Biochemist: A proline, flanked by lysine and phenylalanine in a loop, marks the site on our target, a bacterial Stage 0 sporulation protein A homolog.

The target sequence is: MATLLLVDDNEQILQVLDRYARAQGHETVLARTGDEALAAFAAREPDLVLLDVMLPGPDGFAVCRAIRQQSLTPMIMITARSEDEDRILGLDIGADDYVVKPFSPSEVMARVRAVLRRVPPARQPEVFRTGALAIDLQTFTVQVAGQPVALTRRAAEILWTLARRPRQVFTREMLLEMLWGPDYLGDVRAVDSQIKRMRSVLADVPGRDFEIRTVWGVGYQFEKA

The starting minibinder is: SEEERRIREEAERLLELLRRGEATAEEIVRAIELLAELFASGQEEMQAAGLRVVARAAKKSPEFQEAIREFARENKGDEDKAYTLYQLPNTL

Backbone model:
Amino acid sequence: MATLLLVDDNEQILQVLDRYARAQGHETVLARTGDEALAAFAAREPDLVLLDVMLPGPDGFAVCRAIRQQSLTPMIMITARSEDEDRILGLDIGADDYVVKPFSPSEVMARVRAVLRRVPPARQPEVFRTGALAIDLQTFTVQVAGQPVALTRRAAEILWTLARRPRQVFTREMLLEMLWGPDYLGDVRAVDSQIKRMRSVLADVPGRDFEIRTVWGVGYQFEKA
Amino acid sequence: SEEERRIREEAERLLELLRRGEATAEEIVRAIELLAELFASGQEEMQAAGLRVVARAAKKSPEFQEAIREFARENKGDEDKAYTLYQLPNTL
């Protein structure tokens, strides 16, 4: 059960997505322009945003950037074009996933569930700490040398996964299966996008004593300085 | 139902012609009509998969692109067809 902000200027797409979201037990907020989306986001504090790229006013890329500058709320981009897909994966805009048209509405809802899936408090709500890094997956908060760091939910989960096993190299497929789930159908490059965003956010943080290392041809690894 | 099965089977035949490069412009339009009907009957995954085949076939065929545009103009009030056509990238 979540509140979803659905953003698309096409009424037929919006009505179909609204119907499927409500059938899954979600509440919905509808917006048809980039300005409406930003206003609705501020007013309603949704748990997830489904965001079409092609919007009147600020387009979906601009809306995604604006929201990410002030919030960790998960966002799924909807795009009609493969070149937009490459832009989403190649740009540090802060989206958690994307969907390319044509889509099945049930497939979109499955991605919503995967993105909203909470990490269970199996070892109870303890903050994981190593060196300067502290991560709380119950609140999806990350601190470095006591300073809060704004990462997406996925980036925080990846960082936690890597940091728990600093000698292990994790392949993109491993990270995708562990964090998005074994039935996720999206592109493994979603992992690369989150790593790039993580590195960008962490680049200038004072007191950082670790790196995320690329092991070429294999994957990613947490490395203490 | 029997009608749903017939629609599905004809759609599959036309999609196979599209994959092989053997479909006519009339056949791509007919495939789109059937995919709209499949969505209306609840077969959304089949519609989405079929639309990917249609989009691939139309991408480098100006003839198919024009036939699809004409179909869209002729069916401008039909919600199921509008939804179906809107899912196609850059052909409208």

How do they meet?

Structural biologist: Binder helices 2, 3 and 5 face the target's loop from Lys101 to Ser104 and the neighboring helices. All structures and binding effects here are computed, and none has been tested experimentally.

Biochemist: What does E44G do to the binder?

Structural biologist: Glu44, in helix 3, lies against the target's Tyr20, Ser104 and Pro105 and hydrogen-bonds to Ser104 and Ser106. The change is predicted to be tolerated, without benefit, and isn't kept. Glycine only grazes Ser104, but the binder's Glu45 now leans on that serine, perhaps compensating.

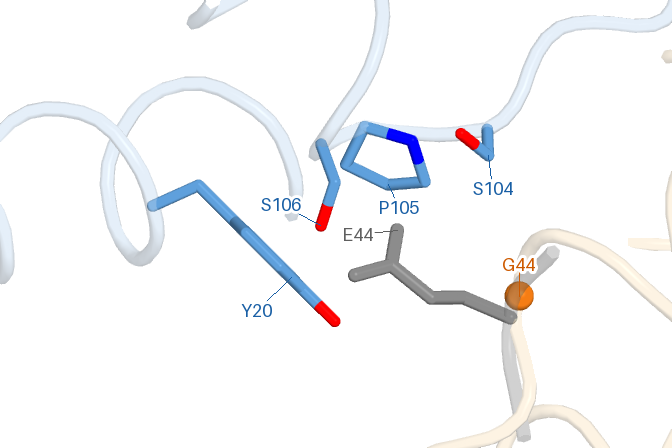
E44G beside Tyr20 and Ser104 to Ser106, with the old side chain gray, the new orange and target residues blue. Only one of the repeated predictions is pictured each time, with dashes for its possible hydrogen bonds; the text goes by what most predictions agree on, which may be fewer bonds.

Biochemist: And E44H+Y83K?

Structural biologist: This replaces the same glutamate and helix 5's Tyr83, which covers the target's Ile13 and Val16. Predicted affinity decreases sharply, and no reliable pose emerges. Lysine may suit that hydrophobic patch poorly, though histidine could also be responsible.

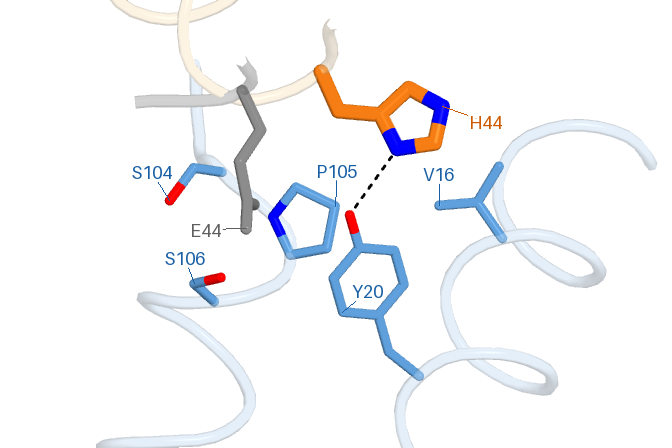
E44H near the target's Tyr20, Ser104 and Ser106.

Biochemist: What about I28V?

Structural biologist: Ile28, in helix 2, has no lasting contact with the target. The variant outperforms the start in silico and becomes the best design so far. Valine makes no steady contact either, so the interface doesn't explain the gain.

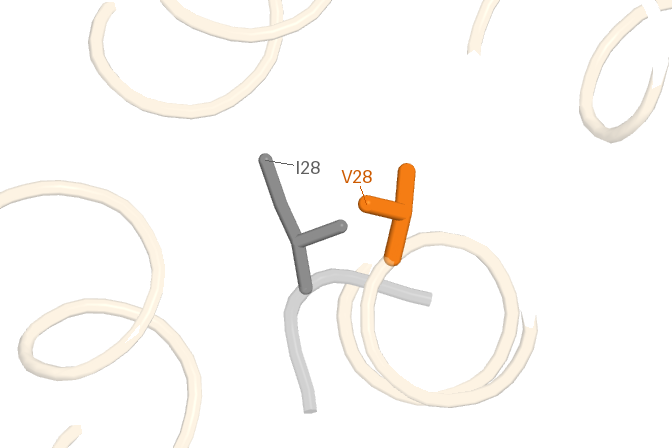
I28V, with no target residue close enough to show.

Biochemist: On that background, what does E44M+E45A+L51M do?

Structural biologist: Glu44 now also hydrogen-bonds to the target's Tyr20, while Glu45 brushes Ser104 and Leu51, further along helix 3, rests on Pro102. Predicted binding is much weaker, with no dependable pose. Methionine cannot reproduce the glutamate's hydrogen bonds, but the changes can't be separated.

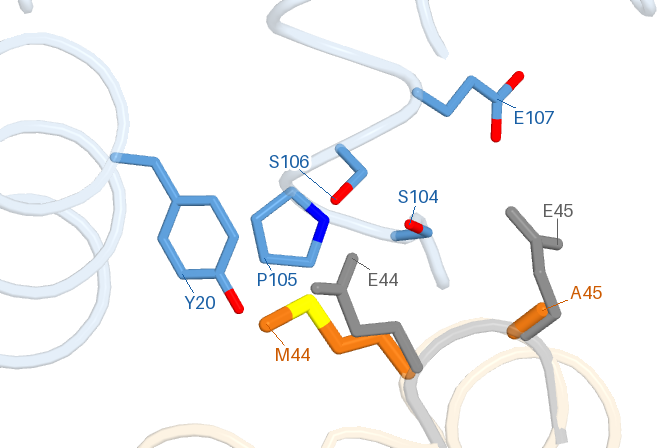
E44M+E45A laid onto the earlier design's pose, near the target's Tyr20 and Ser104 to Glu107.

Biochemist: How does E44I+A48D fare?

Structural biologist: It alters the serine-binding Glu44 and Ala48, which sits against the target's Phe103. The pair is predicted to be very damaging, leaving the placement uncertain. Burying aspartate's charge where a methyl group fitted could be costly, as could a branched hydrophobe beside the serines.

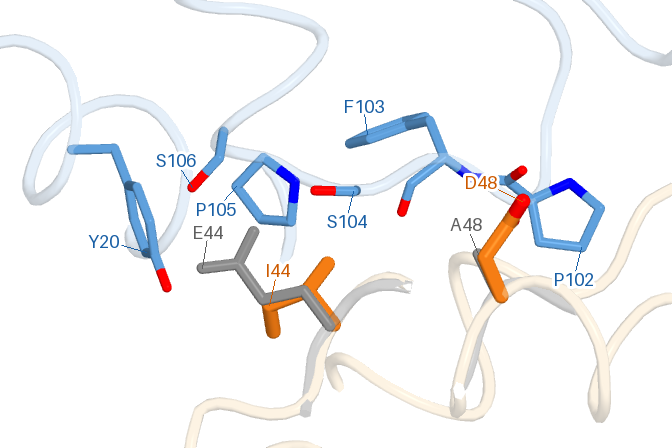
E44I+A48D laid onto the earlier design's pose, near the target's Phe103, Ser104 and Ser106.

Biochemist: Take E44A+R52E+Q87H.

Structural biologist: Besides Glu44, this replaces Arg52 and Gln87, which hydrogen-bond to the target's backbone at Pro102 and Phe103, respectively. It underperforms badly in silico and finds no convincing pose. Since glycine is tolerated at 44, I suspect the changes facing that backbone, though neither is isolated.

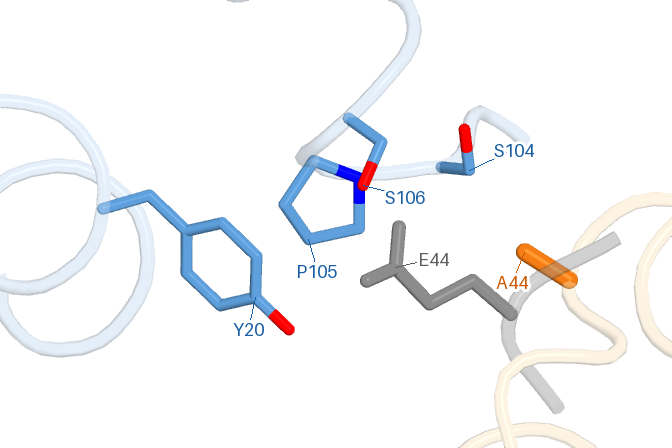
E44A beside the target's Tyr20, Ser104 and Ser106.

Biochemist: What about L51F alone?

Structural biologist: Leu51 presses against the target's Pro102. With phenylalanine, predicted affinity decreases steeply. There is no trustworthy pose to inspect, but the rigid ring is probably too bulky for the space beside the proline.

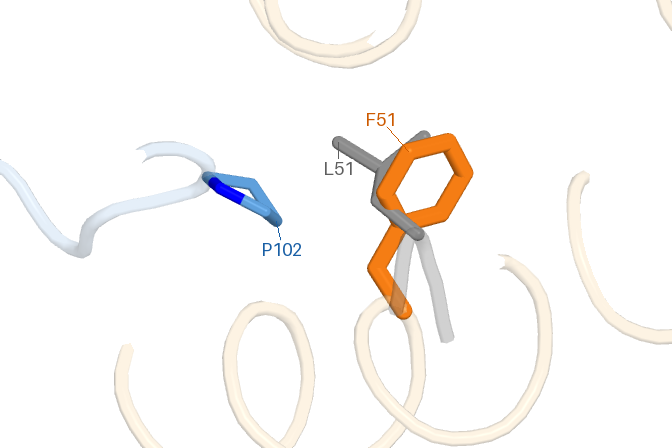
L51F next to the target's Pro102.

Biochemist: And A48D+Y83F+Y86F?

Structural biologist: Ala48 meets the target's Phe103, Tyr83 spans Gln12, Ile13 and Val16, and Tyr86 touches Asn10. Predicted binding is far weaker, and the pose is unresolved. Aspartate at 48 is again a suspect, although the missing tyrosine hydroxyls may contribute.

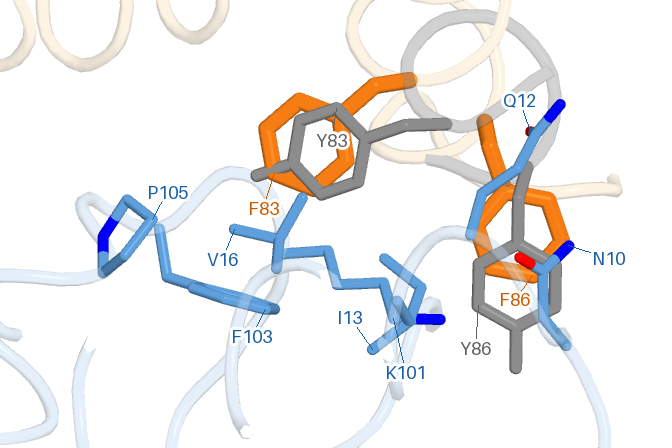
Y83F+Y86F near the target's Asn10, Gln12, Ile13 and Val16.

Biochemist: What happens with E44D+R56E?

Structural biologist: Glu44 bonds to the target's Tyr20 and both serines, while Arg56 has no steady partner. This is predicted to be highly advantageous and becomes the best design so far. Asp44 keeps the serine bonds, including one to the Ser106 backbone, and still lies against Tyr20 and Pro105. Glu56 stays out of contact, but the binder's Arg52 gains a salt bridge to the target's Glu107. The shorter acid may cap the target's helix more neatly, though credit belongs to the pair.

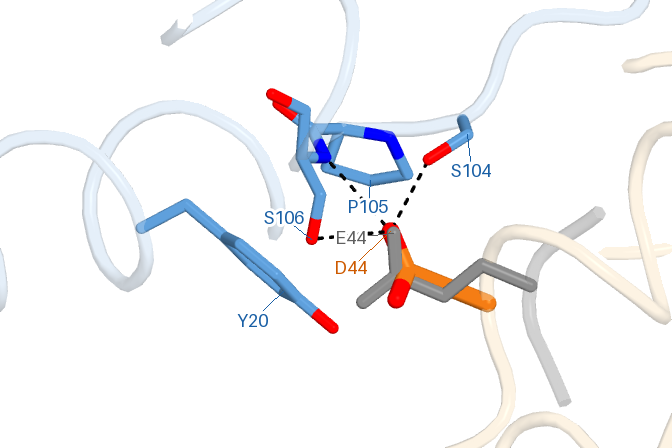
E44D among the target's Tyr20, Ser104, Pro105 and Ser106.

Biochemist: Building on that, what about E45S+Y86F+N90G?

Structural biologist: Glu45 touches the target's Ser104, close to the like-charged Glu107. Tyr86 meets Asn10 and Gln12, and Asn90, in a binder loop, has no stable contact. Predicted affinity is essentially unchanged, so these aren't adopted. Ser45 hydrogen-bonds to Ser104, while Phe86 keeps only Asn10, so gains and losses may cancel.

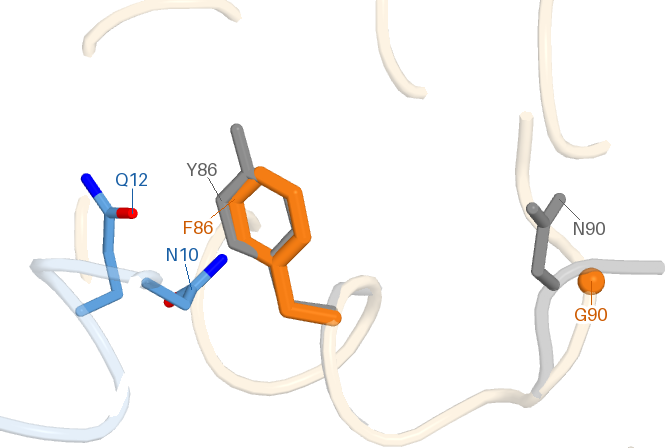
Y86F+N90G, shown with the target's Asn10 and Gln12.

Biochemist: How about F39Y+L51Q?

Structural biologist: Phe39, in helix 2, nestles among the target's Val16, Tyr20 and Pro105, and Leu51 covers Pro102. The variant underperforms severely in silico, without a credible pose. Both changes bring polar groups to largely nonpolar contacts, which plausibly explains it.

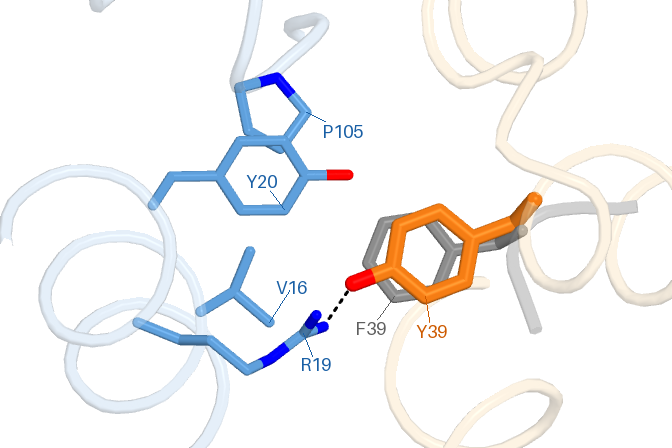
F39Y near the target's Val16, Arg19, Tyr20 and Pro105.

Biochemist: And R52T+Q87W?

Structural biologist: Arg52 bonds to the target's Pro102 backbone and Glu107, and Gln87 to the Phe103 backbone. Predicted binding is much weaker. Thr52 only skims Arg81 and Pro102. Trp87 lies against Ile13 and Lys101 through Phe103, but both backbone bonds are gone, and helix 5 loses touch with Gln12. The added bulk apparently cannot replace the polar fit.

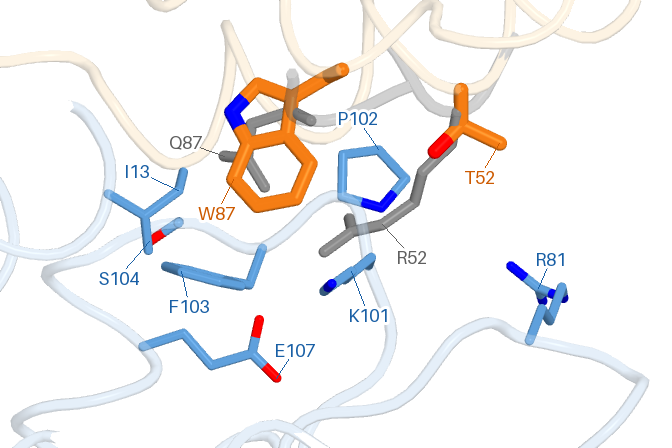
R52T+Q87W near the target's Ile13, Lys101 to Ser104 and Glu107.

Biochemist: What does D44I+Y83F+Q87L do?

Structural biologist: Asp44 holds the target's serines, Tyr83 covers Gln12, Ile13 and Val16, and Gln87 bonds to Phe103. The combination is predicted to be severely damaging, and no firm pose appears. Each replacement removes a polar group, and the lost hydrogen bonds may add up.

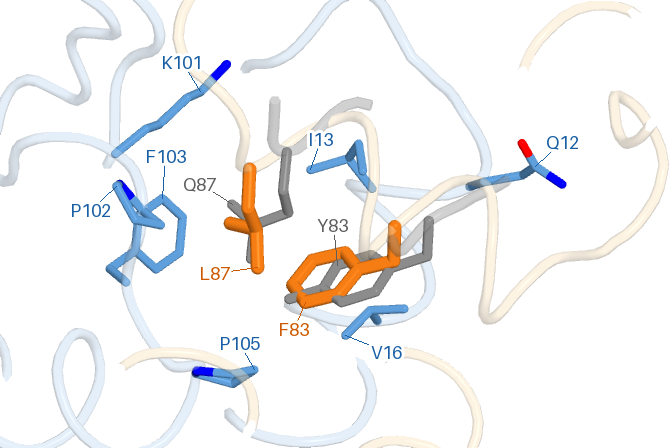
Y83F+Q87L near the target's Ile13, Val16, Pro102 and Phe103.

Biochemist: Consider A48N+Y83Q.

Structural biologist: Ala48 fits against the target's Phe103 and Ser104, and Tyr83 against the helix carrying Ile13. Predicted affinity decreases greatly, with the pose in doubt. Asparagine could crowd the loop, while glutamine gives up broad aromatic contact; either might suffice.

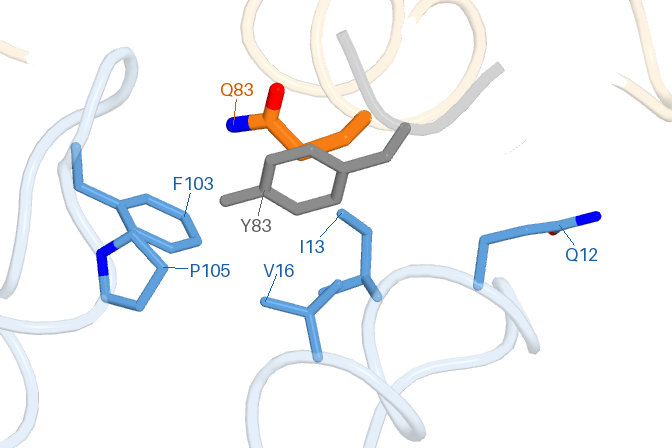
Y83Q beside the target's Gln12, Ile13 and Val16.

Biochemist: What about L51I+K76P+Q87L?

Structural biologist: Leu51 and Gln87 both touch the target's Pro102, while Lys76, in a binder loop, has no steady contact. This underperforms by a wide margin in silico. Ile51 and Leu87 still reach the proline, and the binder's Tyr86 gains a bond to the target's Asp8, but the Phe103 backbone bond disappears and the binder's tyrosines leave Gln12. That lost bond may matter, although Pro76 could also strain the binder.

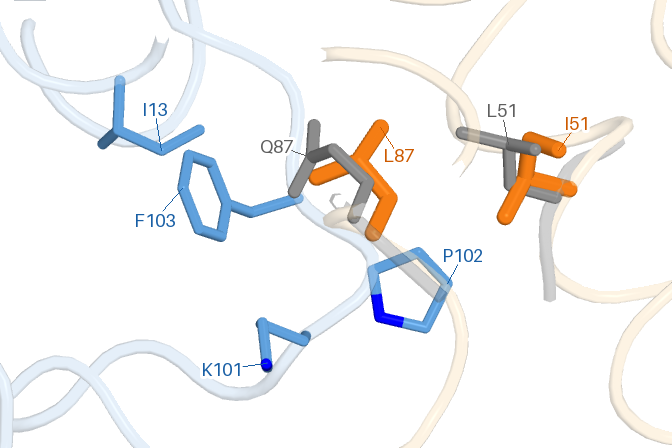
L51I+Q87L around the target's Ile13 and Lys101 to Phe103.

Biochemist: And R52M+E79D?

Structural biologist: Arg52 engages the target's Pro102 and Glu107, while Glu79 just brushes Gln12. These changes are predicted to be tolerated, with no gain, and aren't kept. Asp79 still brushes Gln12. Met52 stays against Pro102 without the hydrogen bond or salt bridge, suggesting that a long side chain's packing can be enough.

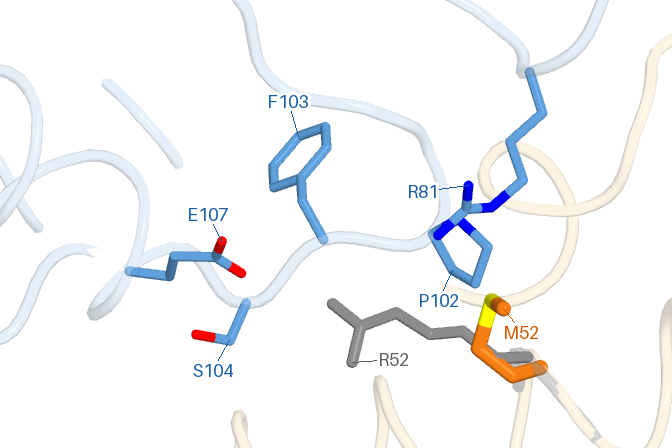
R52M near the target's Pro102 and Glu107.

Biochemist: What does F39Y do by itself?

Structural biologist: Phe39 contacts the target's Val16, Tyr20 and Pro105. Predicted binding is weaker. Tyr39 keeps Val16 and hydrogen-bonds to Arg19 but loses Tyr20 and Pro105, while the binder's Tyr86 shifts from Gln12 toward Ile13 and Lys101. Accommodating the hydroxyl seems to pull the ring from its hydrophobic seat.

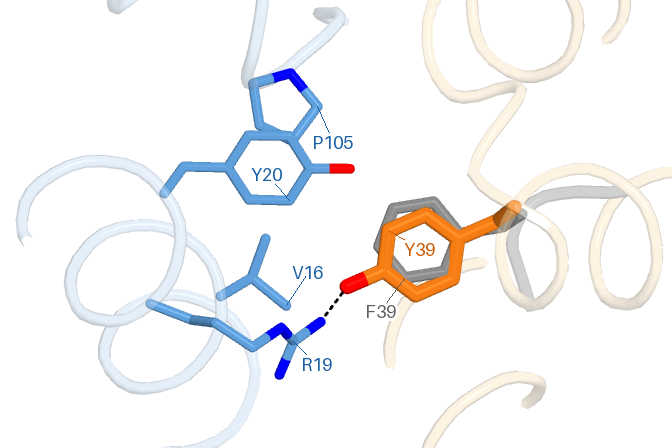
F39Y with the target's Val16, Arg19, Tyr20 and Pro105.

Biochemist: And K59R+L85V+N90Q?

Structural biologist: Lys59 in helix 3, Leu85 in helix 5 and the loop's Asn90 all lack persistent target contacts. Predicted affinity increases, making this the best design so far. The replacements make no steady contacts either, so the cause is unclear.

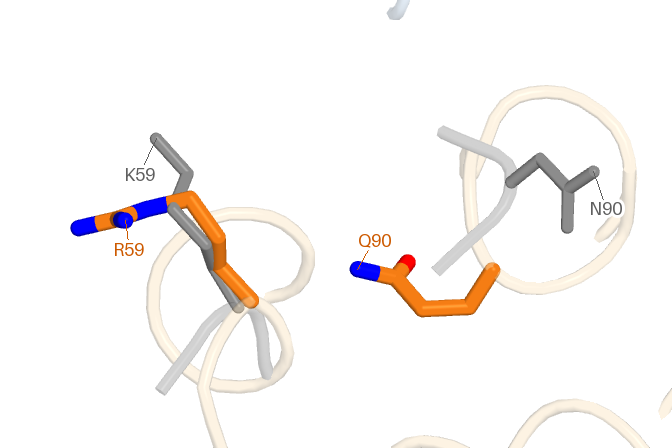
K59R+N90Q, with no target residue near enough to draw.

Biochemist: Which design comes out best overall?

Structural biologist: That one, carrying I28V+E44D+R56E+K59R+L85V+N90Q. It far outperforms the start in silico, and its interface is modeled with confidence.

Its sequence is: SEEERRIREEAERLLELLRRGEATAEEVVRAIELLAELFASGQDEMQAAGLRVVAEAARKSPEFQEAIREFARENKGDEDKAYTVYQLPQTL

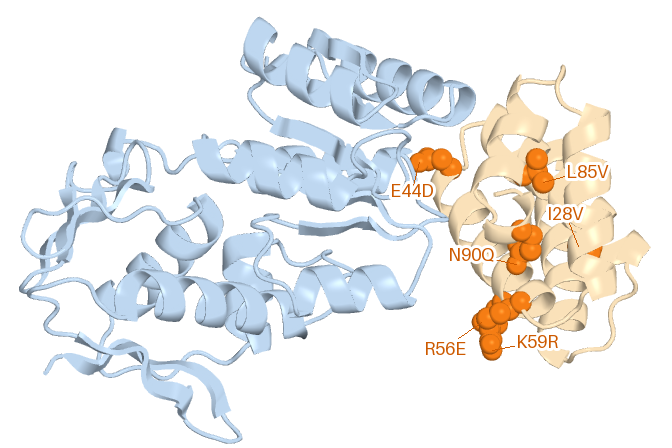
The final complex, with the target pale blue, the binder pale orange and side chains differing from the start as orange spheres.

Biochemist: So what does this target want from a binder?

Structural biologist: The predictions favor close hydrophobic packing with well-placed hydrogen bonds. On the binder, that means phenylalanine at 39 against Val16, Tyr20 and Pro105, a small alanine at 48 against Phe103, and leucine at 51 on Pro102. Aspartate at 44 suits Ser104 and Ser106, although glycine can substitute for the original glutamate. Position 52 takes a long side chain, arginine or methionine, and Gln87 bonds to the Phe103 backbone. Tyr83 covers Gln12, Ile13 and Val16, with an aromatic ring at 86 beside Asn10.

The clearest things to avoid are phenylalanine at 51 and tyrosine at 39. The predictions also disfavor bulky hydrophobes at 44, larger polar residues at 48, and replacing Tyr83 or Gln87, though those warnings rest on combined changes.